An exposed leucine, set on a strand just beyond an arginine and a proline, marked the middle of this site on holo-[acyl-carrier-protein] synthase from Gammaproteobacteria. The binder was a nanobody. None of its variants was made or assayed, so all structures and binding effects here are predictions.

Target sequence: MRILGIGTDLASIPRMAGLLERHGERLARRILHPVEWPGYHSSAAPAAFLARRFAAKEAASKALGVGVGAHMRFMDVGVDHDARGRPLLVFSGRAAETAGRLGVKESHISITDDRDYALAFVILQG

Starting nanobody: EVQLVESGGGLVQAGGSLRLFCAASGFTYPSLFDAWLRQAPGKRREWVADINKDGSIYYADSVKDRFTISRDNAKNTVSLQMNSLKPEDTAIYFCARQVFEGRGGGDSSGSAKIYWGQGTQVTVSS

Numbering runs sequentially along each chain and follows no antibody scheme. The binder's CDR3 formed backbone hydrogen bonds along the target strand from K105 to I111, CDR1 rested on target L88, V90 and S92, and the framework covered the helix around target E97. Each mutant was compared with its parent, the best design up to then.

## Mutant 1: F33H + D107Q

F33H + D107Q improved predicted binding. In CDR1, histidine kept the phenylalanine's packing against target V90 and S92 and added a hydrogen bond to S92, as a polar ring can. CDR3 position 107 only grazed the target before and after, and framework W116 lost its contacts with target A99 and V104. The new bond was a plausible cause, though neither swap was isolated. Both were carried forward.

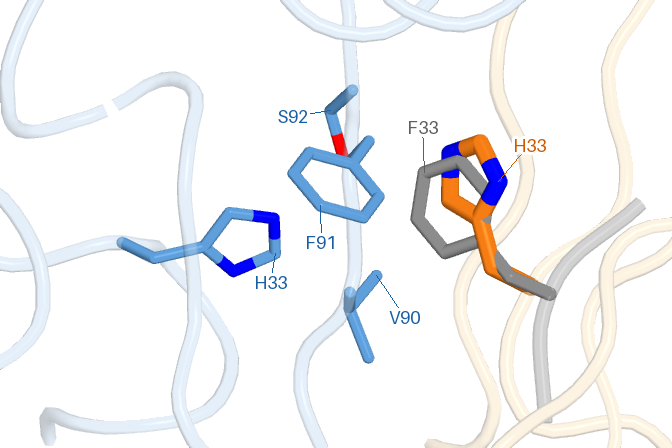
F33H beside the target's H33, V90, F91 and S92, with the old side chain gray, the new one orange and target residues blue. In every panel, a dashed line is a polar contact in that particular model; the description keeps to bonds found in a majority of the models.

## Mutant 2: L32I + S111G

L32I + S111G was inferior by the score and was dropped. Isoleucine in CDR1 still met target L88, but glycine in CDR3 gave up the serine's hydrogen bond and packing with target H108. Binder K53, S108 and S109 also lost contacts. A more flexible CDR3 may have been responsible, although the isoleucine could have contributed.

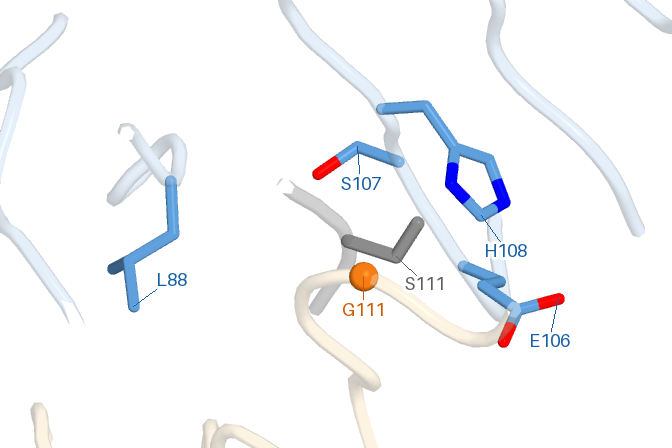
S111G near target E106, S107 and H108.

## Mutant 3: H33T + Q107K

With H33T + Q107K, predicted binding was greatly reduced, and the parent stayed. Threonine removed the ring that had lain on target V90 and S92, while lysine put a positive charge near target R86. The mutant could not be placed reliably, so contacts could not show which mattered.

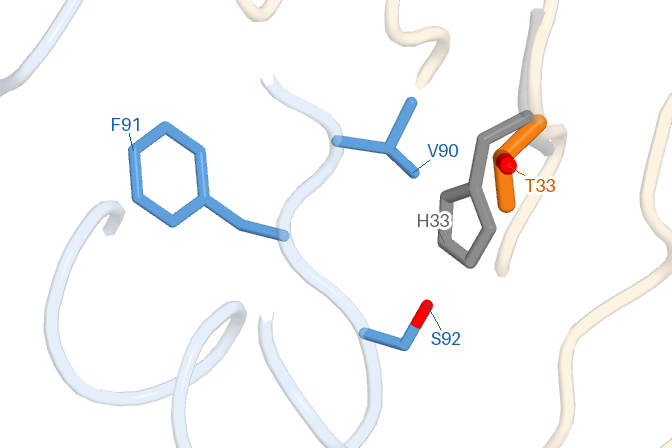
H33T laid onto the parent's pose, beside target V90, F91 and S92.

## Mutant 4: G110R

The single swap G110R was far inferior by the score and was discarded. This CDR3 glycine had formed backbone hydrogen bonds with target P87 and I109. No dependable pose emerged with arginine, probably because so close an approach left no room for a long side chain.

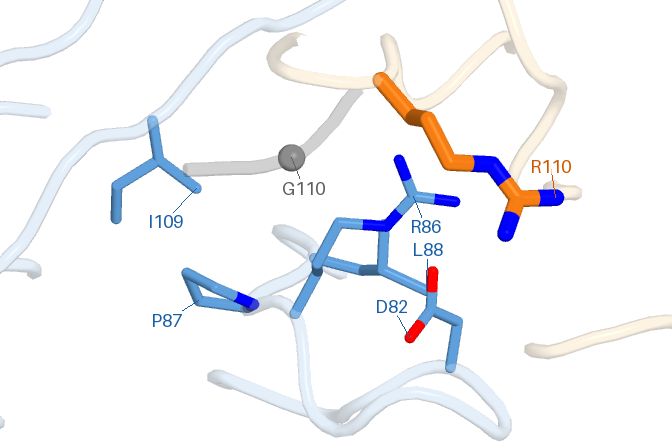
G110R laid onto the parent's pose, among target D82, R86, P87, L88 and I109.

## Mutant 5: F100A

Predicted binding was greatly improved by F100A, which became the parent. The CDR3 phenylalanine had pressed against target D82, R86 and L88, whereas alanine touched only L88. Binder L32 and Q98 now reached target V90. The ring had perhaps crowded a charged patch, and trimming it may have let its neighbours settle closer.

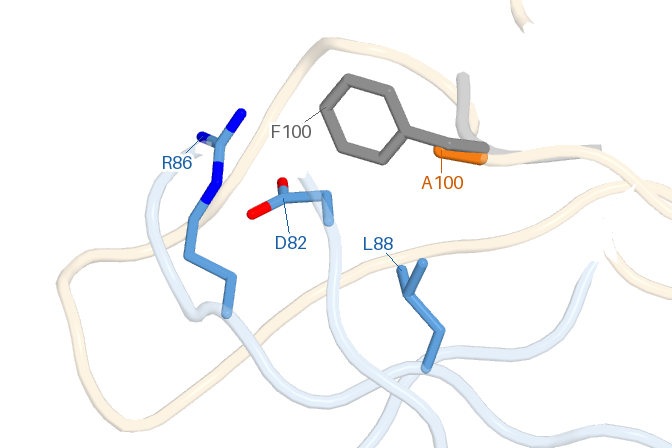
F100A beside target D82, R86 and L88.

## Mutant 6: E101V + G102D

E101V + G102D was superior by the score, and both CDR3 swaps were kept. Valine removed a negative charge close to target E106. Aspartate formed a salt bridge with target R86, which glycine had hardly reached. Binder G104 and Q107 gained hydrogen bonds to target R86 and R84, respectively, while binder I114 left target F91. Better charge matching was the likely reason, with each swap's share unknown.

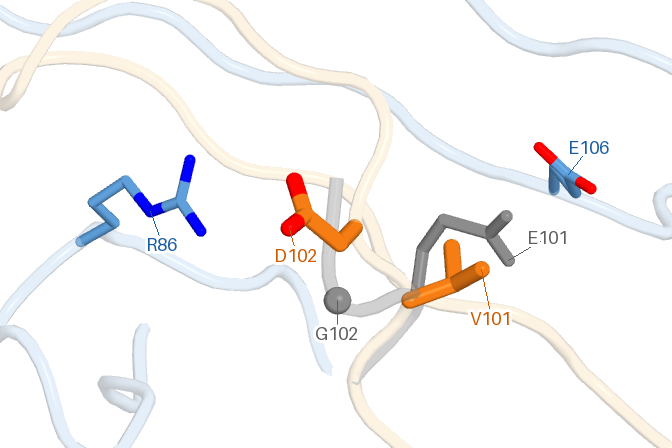
E101V and G102D with target R86 and E106.

## Mutant 7: H33F + I114Q

H33F + I114Q sharply reduced predicted binding and was set aside. Phenylalanine added packing on target F91 but could not hydrogen-bond to S92. In CDR3, glutamine preserved the isoleucine's backbone bond to target K105. Binder L32 and D50 lost packing, although Q98 gained a hydrogen bond. Either the missing S92 bond or the loss of a hydrophobic side chain at 114 could have been costly.

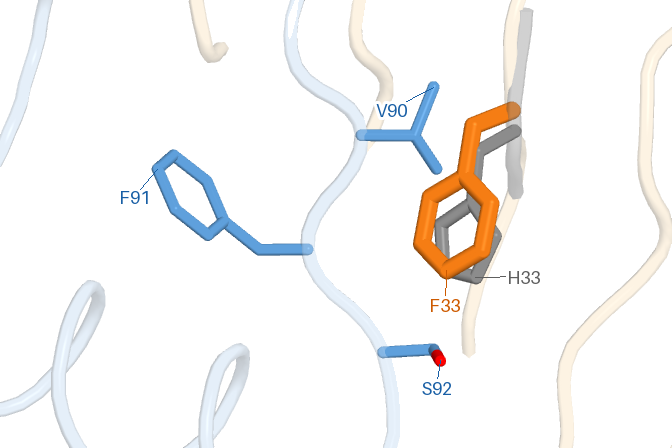
H33F against target V90, F91 and S92.

## Mutant 8: L32F + D50G

By the score, L32F + D50G was inferior to the parent, which remained. Phenylalanine held the leucine's contacts with target L88 and V90 but not D80. In CDR2, glycine lost the aspartate's packing on target S92 and its hydrogen bond to the G93 backbone. New packing by binder W47 and I114 apparently did not compensate.

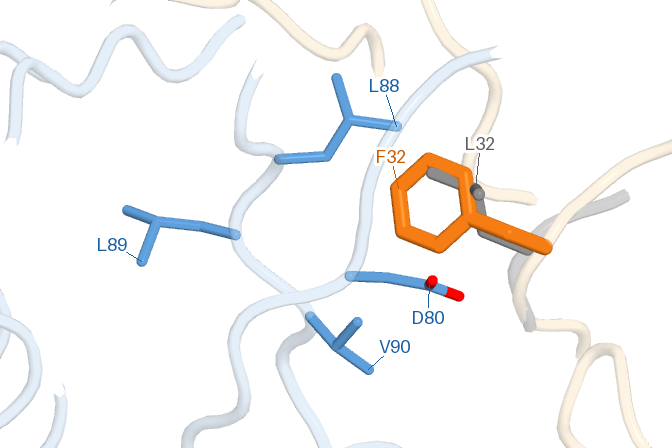
L32F beside target D80, L88, L89 and V90.

## Mutant 9: G106A + S108T

G106A + S108T left predicted binding essentially unchanged and was not adopted. Alanine, like glycine, only brushed target R86, and threonine kept the serine's backbone bond to target I111. The salt bridge from binder D102 to target R86 disappeared, suggesting that this bridge was not indispensable.

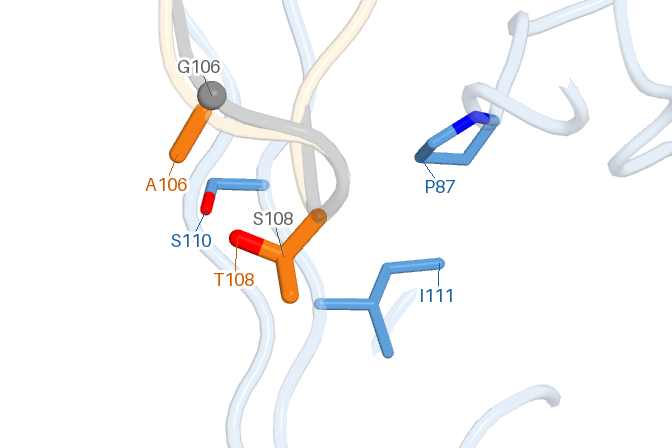
G106A and S108T, with target P87, S110 and I111.

## Mutant 10: Y58L + Q107D

Y58L + Q107D scored about level with the parent, which was retained. Leucine in CDR2 covered target P34 as tyrosine had. Aspartate exchanged the glutamine's hydrogen bond to the backbone of target R84 for a salt bridge with that residue. Contacts also shifted around binder L32, D50 and I114, so gains and losses may have cancelled.

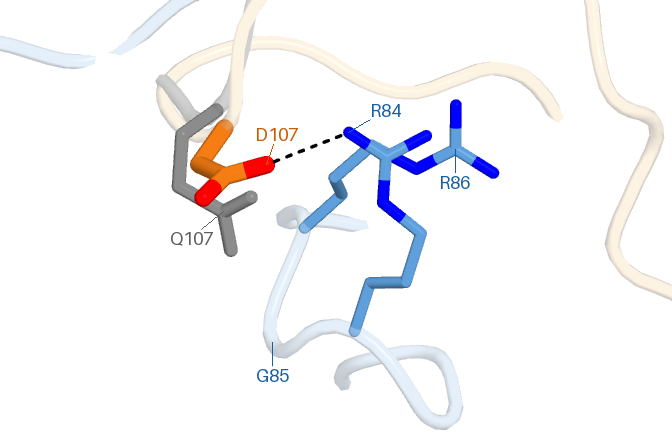
Q107D near target R84, G85 and R86.

## Mutant 11: D102S + G110L

Predicted binding was much reduced with D102S + G110L, and neither swap was kept. Serine lost the salt bridge to target R86. Leucine lay against target D82, R86 and L88, but the glycine's backbone bonds to P87 and I109 vanished, as did hydrogen bonds from binder G104, Q107 and S108. Since mutant 9 had tolerated losing the bridge, disrupted backbone pairing was the likelier cause.

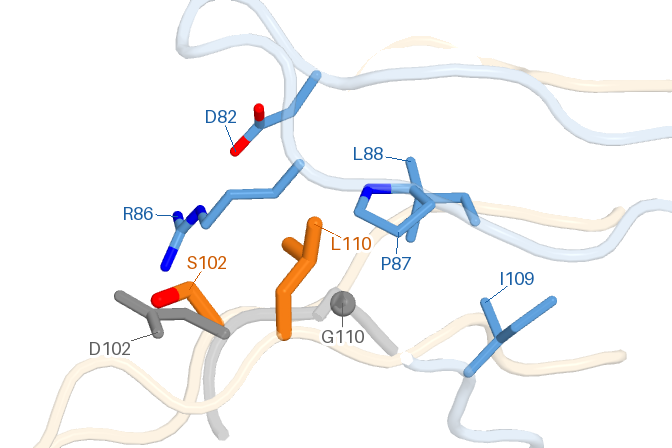
D102S and G110L among target D82, R86, P87, L88 and I109.

## Mutant 12: S108P

S108P made no appreciable difference to the score, so the parent stood. Proline retained the backbone bond to target I111 and also packed against it. Because proline has no amide hydrogen, the binder presumably supplied the carbonyl to this bond.

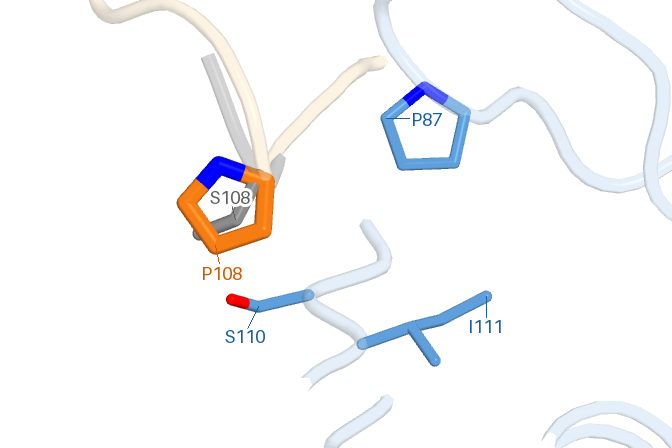
S108P beside target P87, S110 and I111.

## Mutant 13: L32Q + G110D

L32Q + G110D proved far inferior by the score and was rejected. No trustworthy pose was obtained, leaving the explanation uncertain. Glutamine made a polar residue of the leucine that had covered target L88 and V90. Aspartate may have obstructed the glycine's pairing with target P87 and I109, in keeping with the arginine and leucine variants at 110.

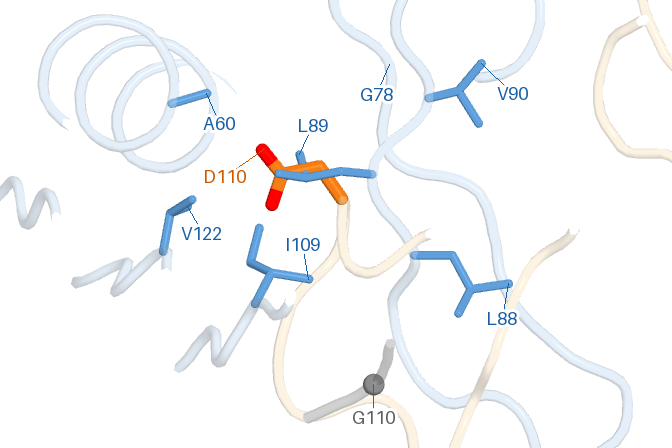
G110D laid onto the parent's pose, with target residues including L88, L89, V90 and I109.

## Mutant 14: Q107K

After Q107K, predicted binding was about unchanged, and the parent was kept. Lysine lost the glutamine's hydrogen bond to target R84 and merely skimmed G85, R86 and P87. This tolerance pointed to H33T as the damaging swap in mutant 3, although the parents differed.

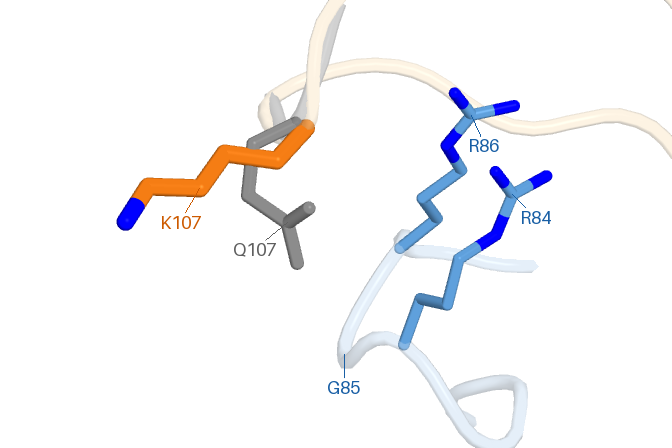
Q107K near target R84, G85 and R86.

## Mutant 15: S108D

S108D was comparable to the parent by the score and did not replace it. Aspartate made the same backbone bond to target I111 as serine, threonine and proline, suggesting that the side chain mattered little here.

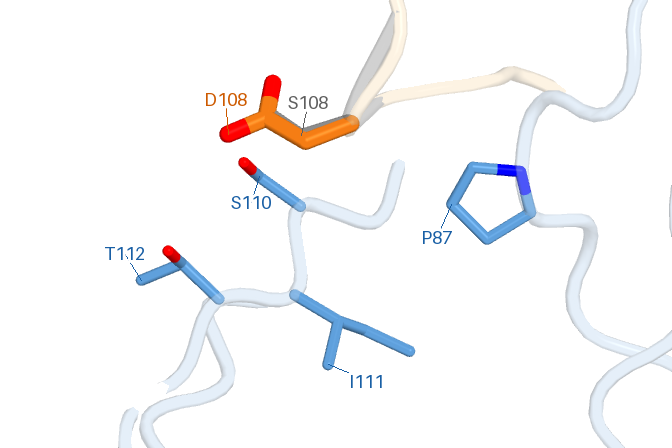
S108D beside target P87, S110, I111 and T112.

## The best design and what the target favored

Mutant 6 was the best design overall. It carried F33H + F100A + E101V + G102D + D107Q, had a confidently modelled interface, and was far superior to the start by the score.

Final nanobody: EVQLVESGGGLVQAGGSLRLFCAASGFTYPSLHDAWLRQAPGKRREWVADINKDGSIYYADSVKDRFTISRDNAKNTVSLQMNSLKPEDTAIYFCARQVAVDRGGGQSSGSAKIYWGQGTQVTVSS

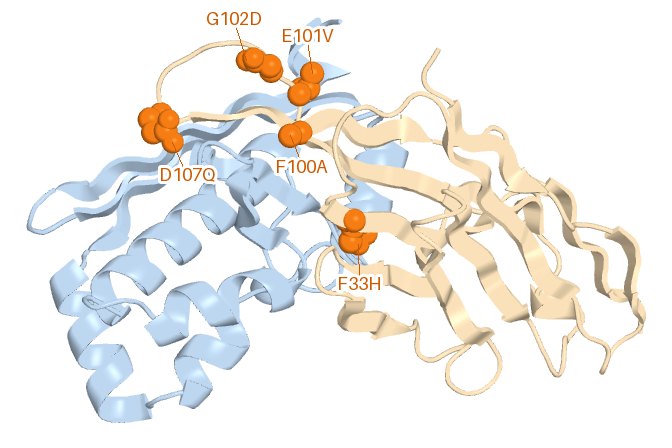
The final complex, with the target pale blue, the binder pale orange and the side chains that differ from the start as orange spheres.

The predictions favored a CDR3 whose backbone paired with the target strand through binder positions 108, 110, 112 and 114. Glycine was preferred at 110, as every mutant with a side chain there fared far worse. The clearest single gain came from a small residue at binder 100, beside target L88.

Around this core, the predictions favored histidine at binder 33, able both to pack on target V90 and to hydrogen-bond with S92. They also favored a neutral residue at binder 101, near target E106, together with an acid at 102, near target R86. Binder L32, D50, S111 and I114 seemed worth preserving. All these surrounding preferences rested on paired swaps and were therefore less certain.

Binder positions 58, 106, 107 and 108 tolerated the swaps tried. What the predictions disfavored was bulk at binder 100 or 110 and, more tentatively, giving up the hydrogen bonds to target S92 and H108.